Side-chain changes in a minibinder against a bacterial nucleotidyltransferase domain

A binder at this site on a bacterial polymerase beta nucleotidyltransferase domain-containing protein faced a mixed surface. Aromatic and methionine side chains lay beside charged groups and a helical stretch where glycines left the backbone exposed. Covering such a surface means balancing the burial of nonpolar atoms against the cost of taking water away from polar ones.

Target sequence: MVYTIDELREFIEPIARKYRLRAVYLFGSYARNNATDSSDVDILVDREGSVIRSMFDMGGLYADLCDNIGREVDLVTTQTLEQKSTQERMPWFVDNLQKEKVKIYEQR

Starting minibinder, 76 residues: SKIEEVKEYLKLAGESEEPGEYFLQAAEVMGLSEEDLKELKKMIKEFEEGNFKSAAKIAKFMYEKALKFIEKELSQ

A model of the two together, with the target as the first chain:
Amino acid sequence: MVYTIDELREFIEPIARKYRLRAVYLFGSYARNNATDSSDVDILVDREGSVIRSMFDMGGLYADLCDNIGREVDLVTTQTLEQKSTQERMPWFVDNLQKEKVKIYEQR
Amino acid sequence: SKIEEVKEYLKLAGESEEPGEYFLQAAEVMGLSEEDLKELKKMIKEFEEGNFKSAAKIAKFMYEKALKFIEKELSQ
Repeated sequence: MVYTIDELREFIEPIARKYRLRAVYLFGSYARNNATDSSDVDILVDREGSVIRSMFDMGGLYADLCDNIGREVDLVTTQTLEQKSTQERMPWFVDNLQKEKVKIYEQR
Repeated sequence: SKIEEVKEYLKLAGESEEPGEYFLQAAEVMGLSEEDLKELKKMIKEFEEGNFKSAAKIAKFMYEKALKFIEKELSQ
């Protein structure tokens, strides 16, 4: 089954509020509108100012997203994209993600 | 306590650009099985090789193990 972006927003929004995420974006095949039945849901989160303080909290977020969406997701943070090592090792990925991302939730 | 040690290692992992050793320290405190340690080490190696999506998968793995560990410790 291929989700619509509106369905994904509906699944993700209550979780984003729970963790007080600043923003949530889709990237990958769902953002490009070429997802298939086998596509992962690729999610970028901006956790600045959120309740997330540790990898335990990140694990809880990831588990809640998987449970509420009903399938495995790929989860990346804006902090990871901003790391110098990520930008040096995978500049094409970072650039493509920034261009294709679709904002589905914003705290304000 | 062991619960506090696990939480502190997972906090340090989240603050580090090289989180693998902190995940392994948390795993040691929790007494994870040889099979679980092998899986954790595989994911850490993938992260170190540039698969940064592995960090979220490690986090979920450790979260699930930590929940079970905490539940057992509190039931004593």

The structures and binding effects described here, however plausible, were computed and not measured. Each step changed the best design so far, called the parent, and was compared with it. Target residues are marked as such, and all others belong to the binder.

In the starting model, helix 4 supplied most of the interface, from F52 against a largely nonpolar target patch to A66 and L67 against target F56. L10 in helix 1 also touched target F56 and formed a backbone-to-backbone hydrogen bond with target M55, against which F23 in helix 2 rested.

In the first step, K60->Q was predicted to be very harmful to binding. The lysine, in helix 4, had lain against target Y62 and A63, whereas the glutamine variant could not be placed reliably on the target. Glutamine lacks the charge and part of the hydrocarbon stem of lysine, but without a dependable structure the cause remained open.

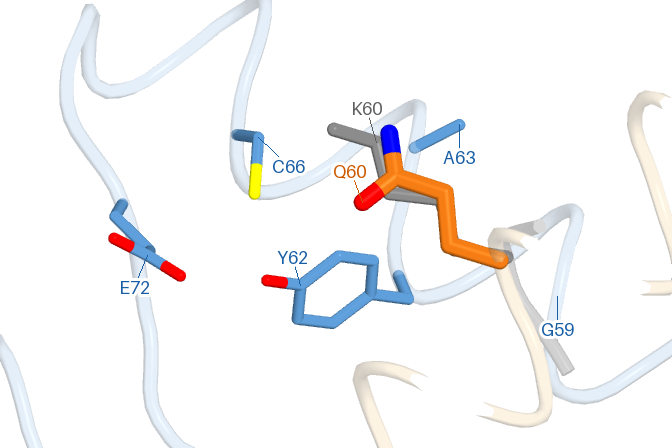
K60->Q near target Y62, A63 and E72, with the old side chain in gray, the new one in orange and target residues in blue. Dashes in these pictures mark polar contacts in a single prediction; some don't hold up in repeat predictions, and the text doesn't count them.

The computed consequence of A13->M was greatly weakened binding. This helix 1 alanine had only grazed target M55, and with methionine the model gave no trustworthy arrangement of the complex. There may have been too little room for a long side chain.

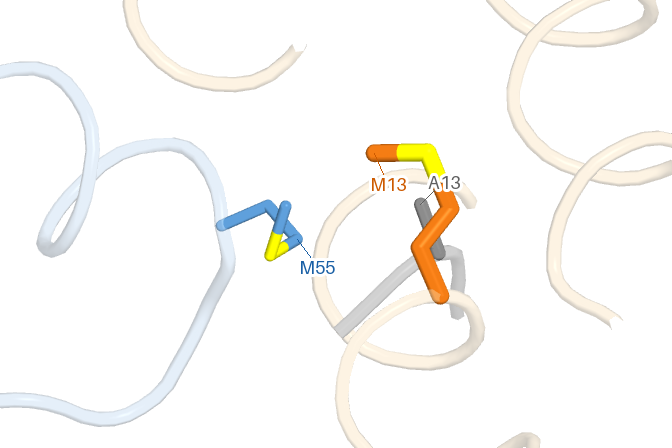
A13->M beside target M55.

For the L67->W variant, predicted affinity fell far below that of the parent. The leucine in helix 4 had rested on target F56, and the variant had no well-defined binding position. Both residues are hydrophobic, so the bulk or shape of the indole ring was the likelier difficulty.

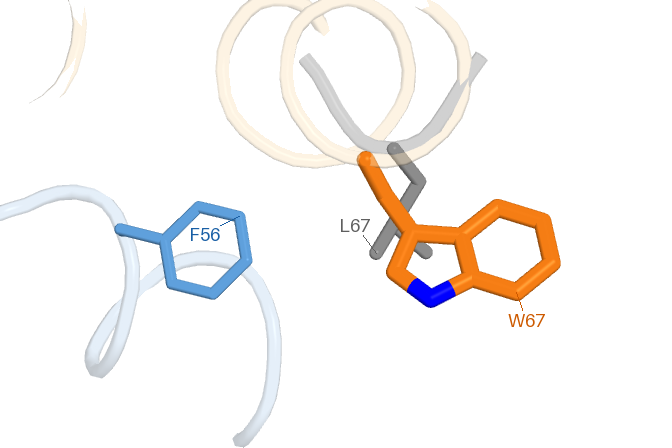
L67->W beside target F56, with the variant laid onto the parent's pose.

Next to the parent, the K53->F variant was predicted to bind far better. The lysine in helix 4 had formed salt bridges with target D42 and D74. Phenylalanine gave these up, stayed against target D74 and reached target F27, V76 and F93. Burying a ring among these nonpolar groups probably repaid more than the ion pairs, which must compete with water. This variant became the parent.

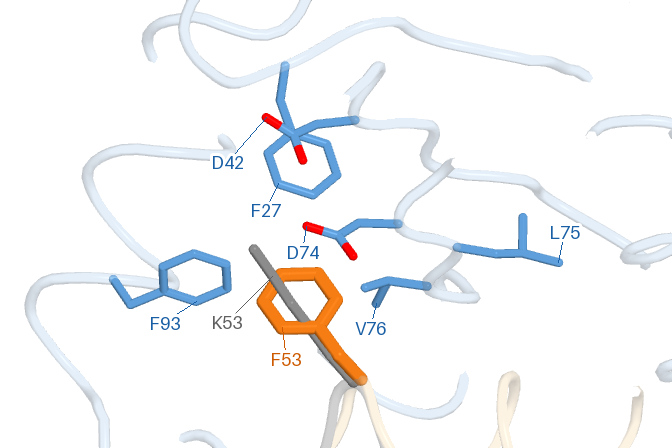
K53->F among target F27, D42, D74, V76 and F93.

For modelled binding, F23->S/Y63->F/A66->E was very harmful. In the parent, F23 had touched target M55, Y63 had covered target F56, G59, G60 and A63, and A66 had met target F56. No reliable complex emerged for the variant. Losing a ring, removing a hydroxyl or placing a charge beside an aromatic group could each have contributed, and the step did not separate them.

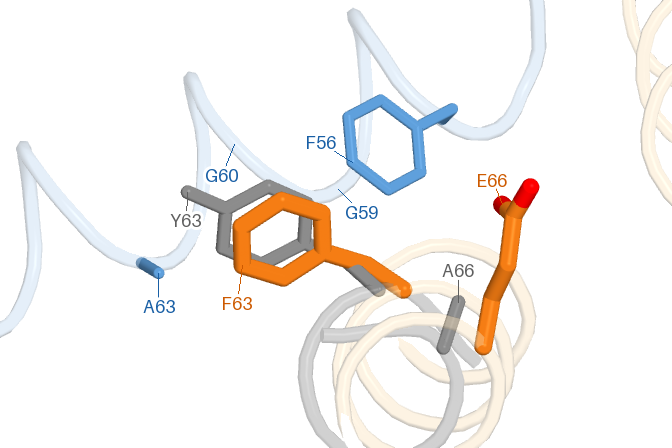
Y63->F/A66->E near target F56, G59, G60 and A63.

K60->S resulted in much weaker predicted binding. The lysine had contacted target Y62, A63 and C66 in this parent, while serine reached only target Y62. The shorter side chain covered less of the target helix, which may have mattered in this version of the interface.

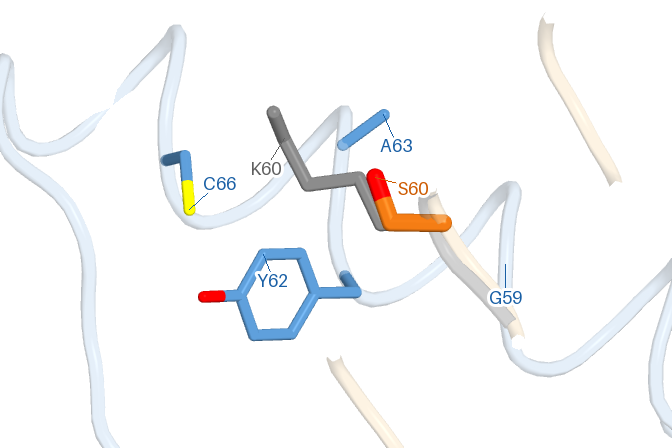
K60->S near target Y62, A63 and C66.

With Y63->R, computed affinity rose far above that of the parent. Arginine kept the tyrosine's contacts with target F56, G59 and G60 but not with target A63, and K60 lost touch with target C66. The contacts alone therefore did not explain the gain. A flexible stem ending in a flat, hydrogen-bond-donating group may have suited the exposed backbone around the glycines. The change was carried forward alongside F53.

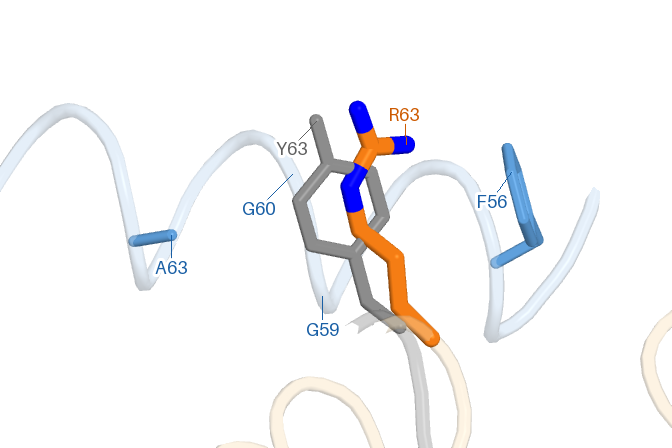
Y63->R against target F56, G59, G60 and A63.

Compared with this parent, the A13->I variant was expected to bind far worse. Isoleucine pressed against target M55, which alanine had scarcely reached, and M62 also came into contact with it. However, A59 lost its hold on that methionine, and E17 lost both its contact with target Q83 and its hydrogen bond to target S85. Together with the earlier methionine result, this suggested that bulk at position 13 disturbed the surrounding fit.

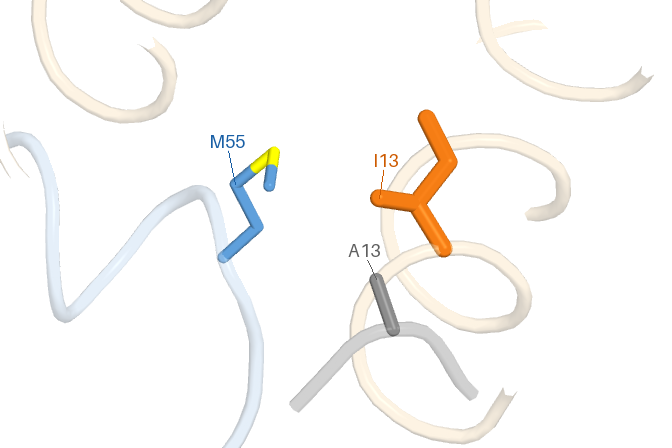
A13->I beside target M55.

R63->Y/L74->E/S75->K was strongly detrimental to predicted binding. Tyrosine regained target A63, and K60 gained a contact with target C66 and a salt bridge with target E72. Meanwhile, E17 parted from target Q83 and S85, and F53 from target L75. Positions 74 and 75, at the end of helix 4, made no lasting target contact before or after. The return to tyrosine was the likeliest cause, given the earlier single change at 63, although effects of the other two could not be excluded.

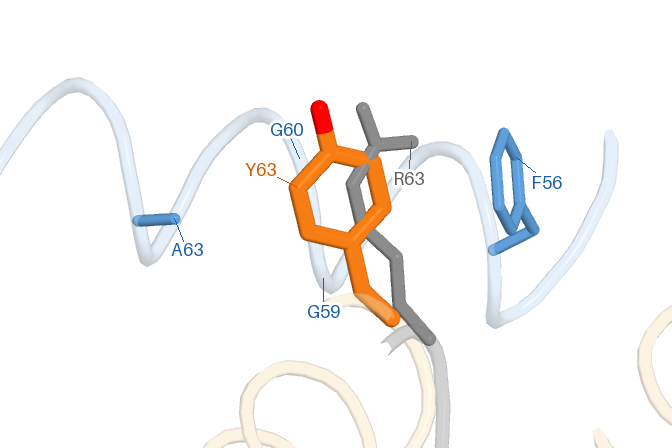
R63->Y against target F56, G59, G60 and A63.

The modelled consequence of F53->M was weakened binding. Methionine retained the contacts with target F27, D74, V76 and F93 but missed target L75, which the ring reached in this parent. A flexible nonpolar chain apparently filled this partly aromatic patch less well than a rigid ring.

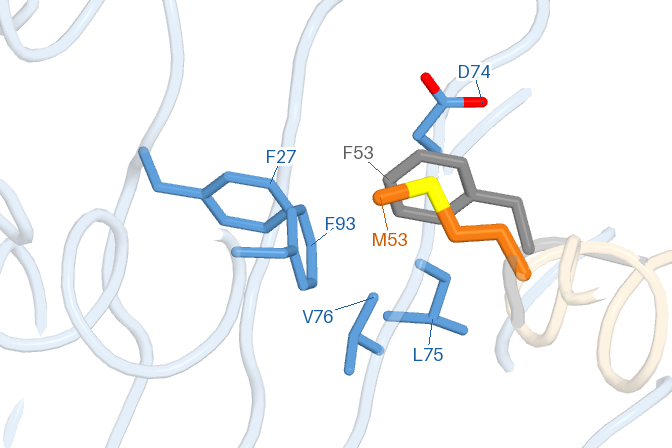
F53->M among target F27, D74, L75, V76 and F93.

For the R63->Q variant, predicted affinity dropped steeply. Glutamine stayed against target F56 and G59 and formed a hydrogen bond to the backbone of target F56. It did not reach target G60, however, and F52 lost contact with target F93. The new hydrogen bond seemingly could not make up for the length or charge of arginine.

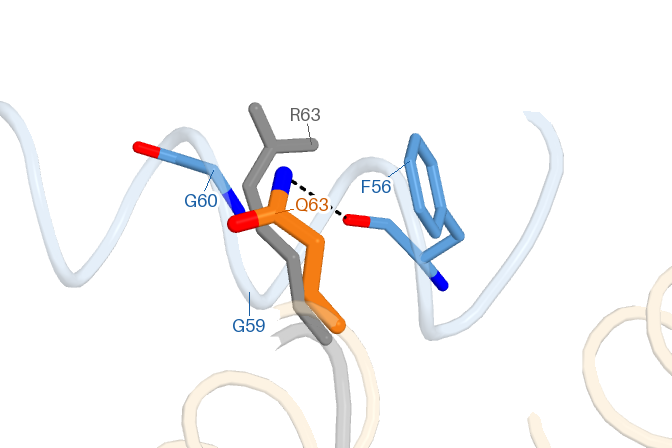
R63->Q near target F56, G59 and G60.

Next to the parent, the K60->I variant was predicted to bind far worse. Isoleucine touched target Y62 and A63 just as lysine had, although K57 lost its contact with target Y62. So small a difference in contacts did not readily account for so large a loss. The branched shape or the missing charge may have been responsible.

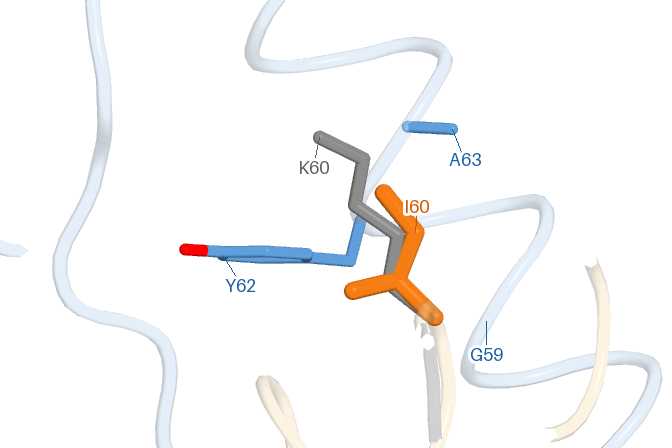
K60->I near target G59, Y62 and A63.

For computed binding, K7->M/F52->I/A55->L was beneficial. In helix 1, M7 reached target F56, where lysine had made no persistent contact. In helix 4, I52 kept target T80, M90 and F93 while exchanging target T86 for target V76, and L55 settled against target M55, which alanine had only brushed. Hydrogen bonds also appeared from the G14 backbone to target Q79 and from R63 to the backbone of target F56. Fuller nonpolar cover of target M55 and F56 was a plausible reason, but no single change could be credited. All three were carried forward.

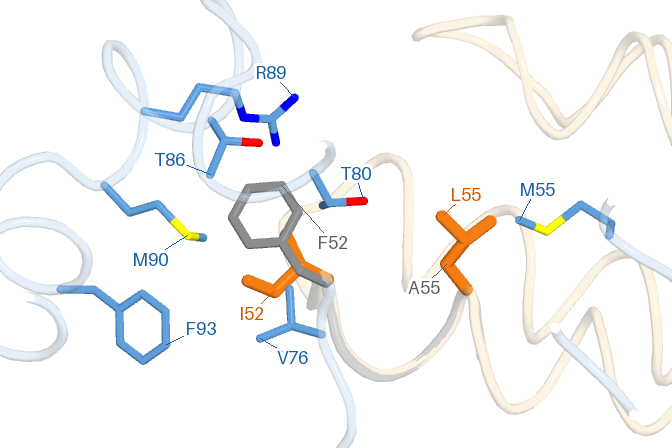
F52->I/A55->L near target M55, V76, T80, M90 and F93.

L10->I/K57->L/A59->Y led to greatly weakened binding in the prediction. I10 still touched target F56 but lacked the backbone hydrogen bond with target M55. In helix 4, L57 lay against target Y62 as lysine had, and Y59 kept target M55 but lost target M58. K60 gained target C66, while E17 left target Q83 and the backbone hydrogen bonds from G14 to target Q79 and from E48 to target R89 disappeared. A large ring in place of a closely fitted alanine, or a differently branched residue in helix 1, may have shifted the binder, but the changes were not tested apart.

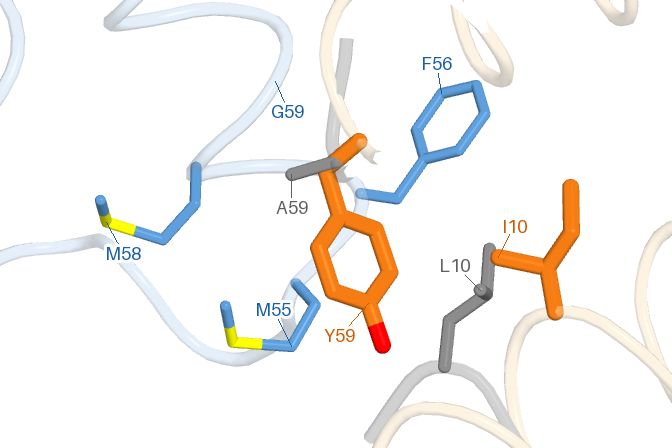
L10->I/A59->Y near target M55, F56, M58 and G59.

For the E17->S variant, modelled affinity stayed about level with that of the parent. This loop residue touched target Q83 as either glutamate or serine, suggesting that neither its charge nor its length mattered much here. The parent was retained.

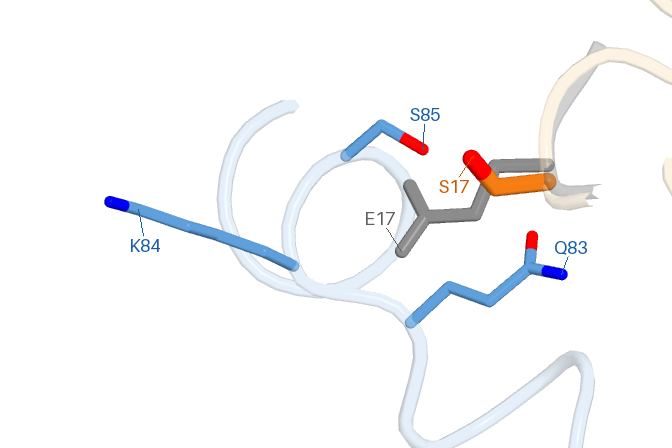
E17->S near target Q83, K84 and S85.

Compared with the same parent, the K60->S variant was expected to bind about equally well. Serine again kept target Y62 and lost target A63, yet the heavy penalty seen earlier did not recur. The intervening changes may have made the interface less dependent on this lysine, which no longer touched target C66 in the parent. The change was not kept.

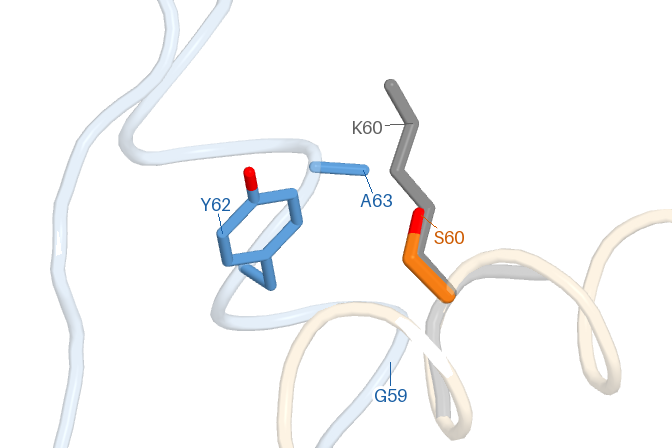
K60->S near target G59, Y62 and A63.

The best design overall was therefore the K7->M/F52->I/K53->F/A55->L/Y63->R variant. It was predicted to bind far better than the starting minibinder, and its interface was modelled with confidence.

Final sequence: SKIEEVMEYLKLAGESEEPGEYFLQAAEVMGLSEEDLKELKKMIKEFEEGNIFSLAKIAKFMREKALKFIEKELSQ

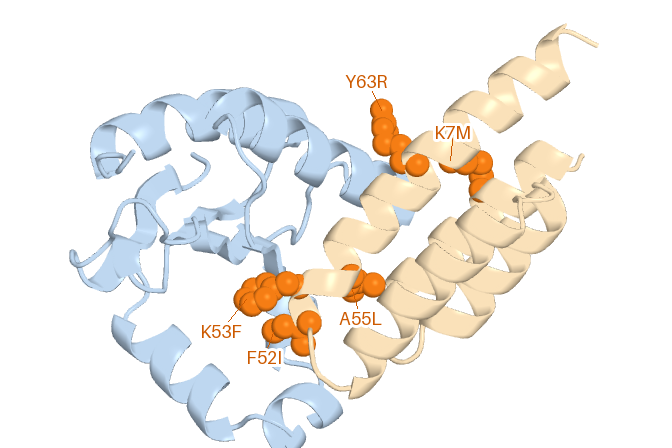
The whole final complex, with the target in pale blue, the binder in pale orange and the side chains that differ from the start as orange spheres.

Taken together, the predictions favored a largely nonpolar interface carried by helix 4. At position 53, facing target F27, L75, V76 and F93, phenylalanine was preferred to methionine and strongly preferred to a salt-bridging lysine. At position 63, over target F56 and the two glycines, arginine did far better than tyrosine or glutamine. M7, I52 and L55 were favored as a set. In the best model, target M55 was surrounded by F23, L55 and A59, and target F56 by M7, L10, A66 and L67, with the L10 backbone hydrogen-bonded to target M55.

The predictions argued against added bulk where the fit already seemed close, namely methionine or isoleucine at 13 and tryptophan at 67. Tyrosine at 59 and glutamate at 66 were suspect too, although each was tested only with other changes. Lysine was the safest choice at 60, where serine was tolerated only in the final parent, while the loop residue at 17 could be either glutamate or serine.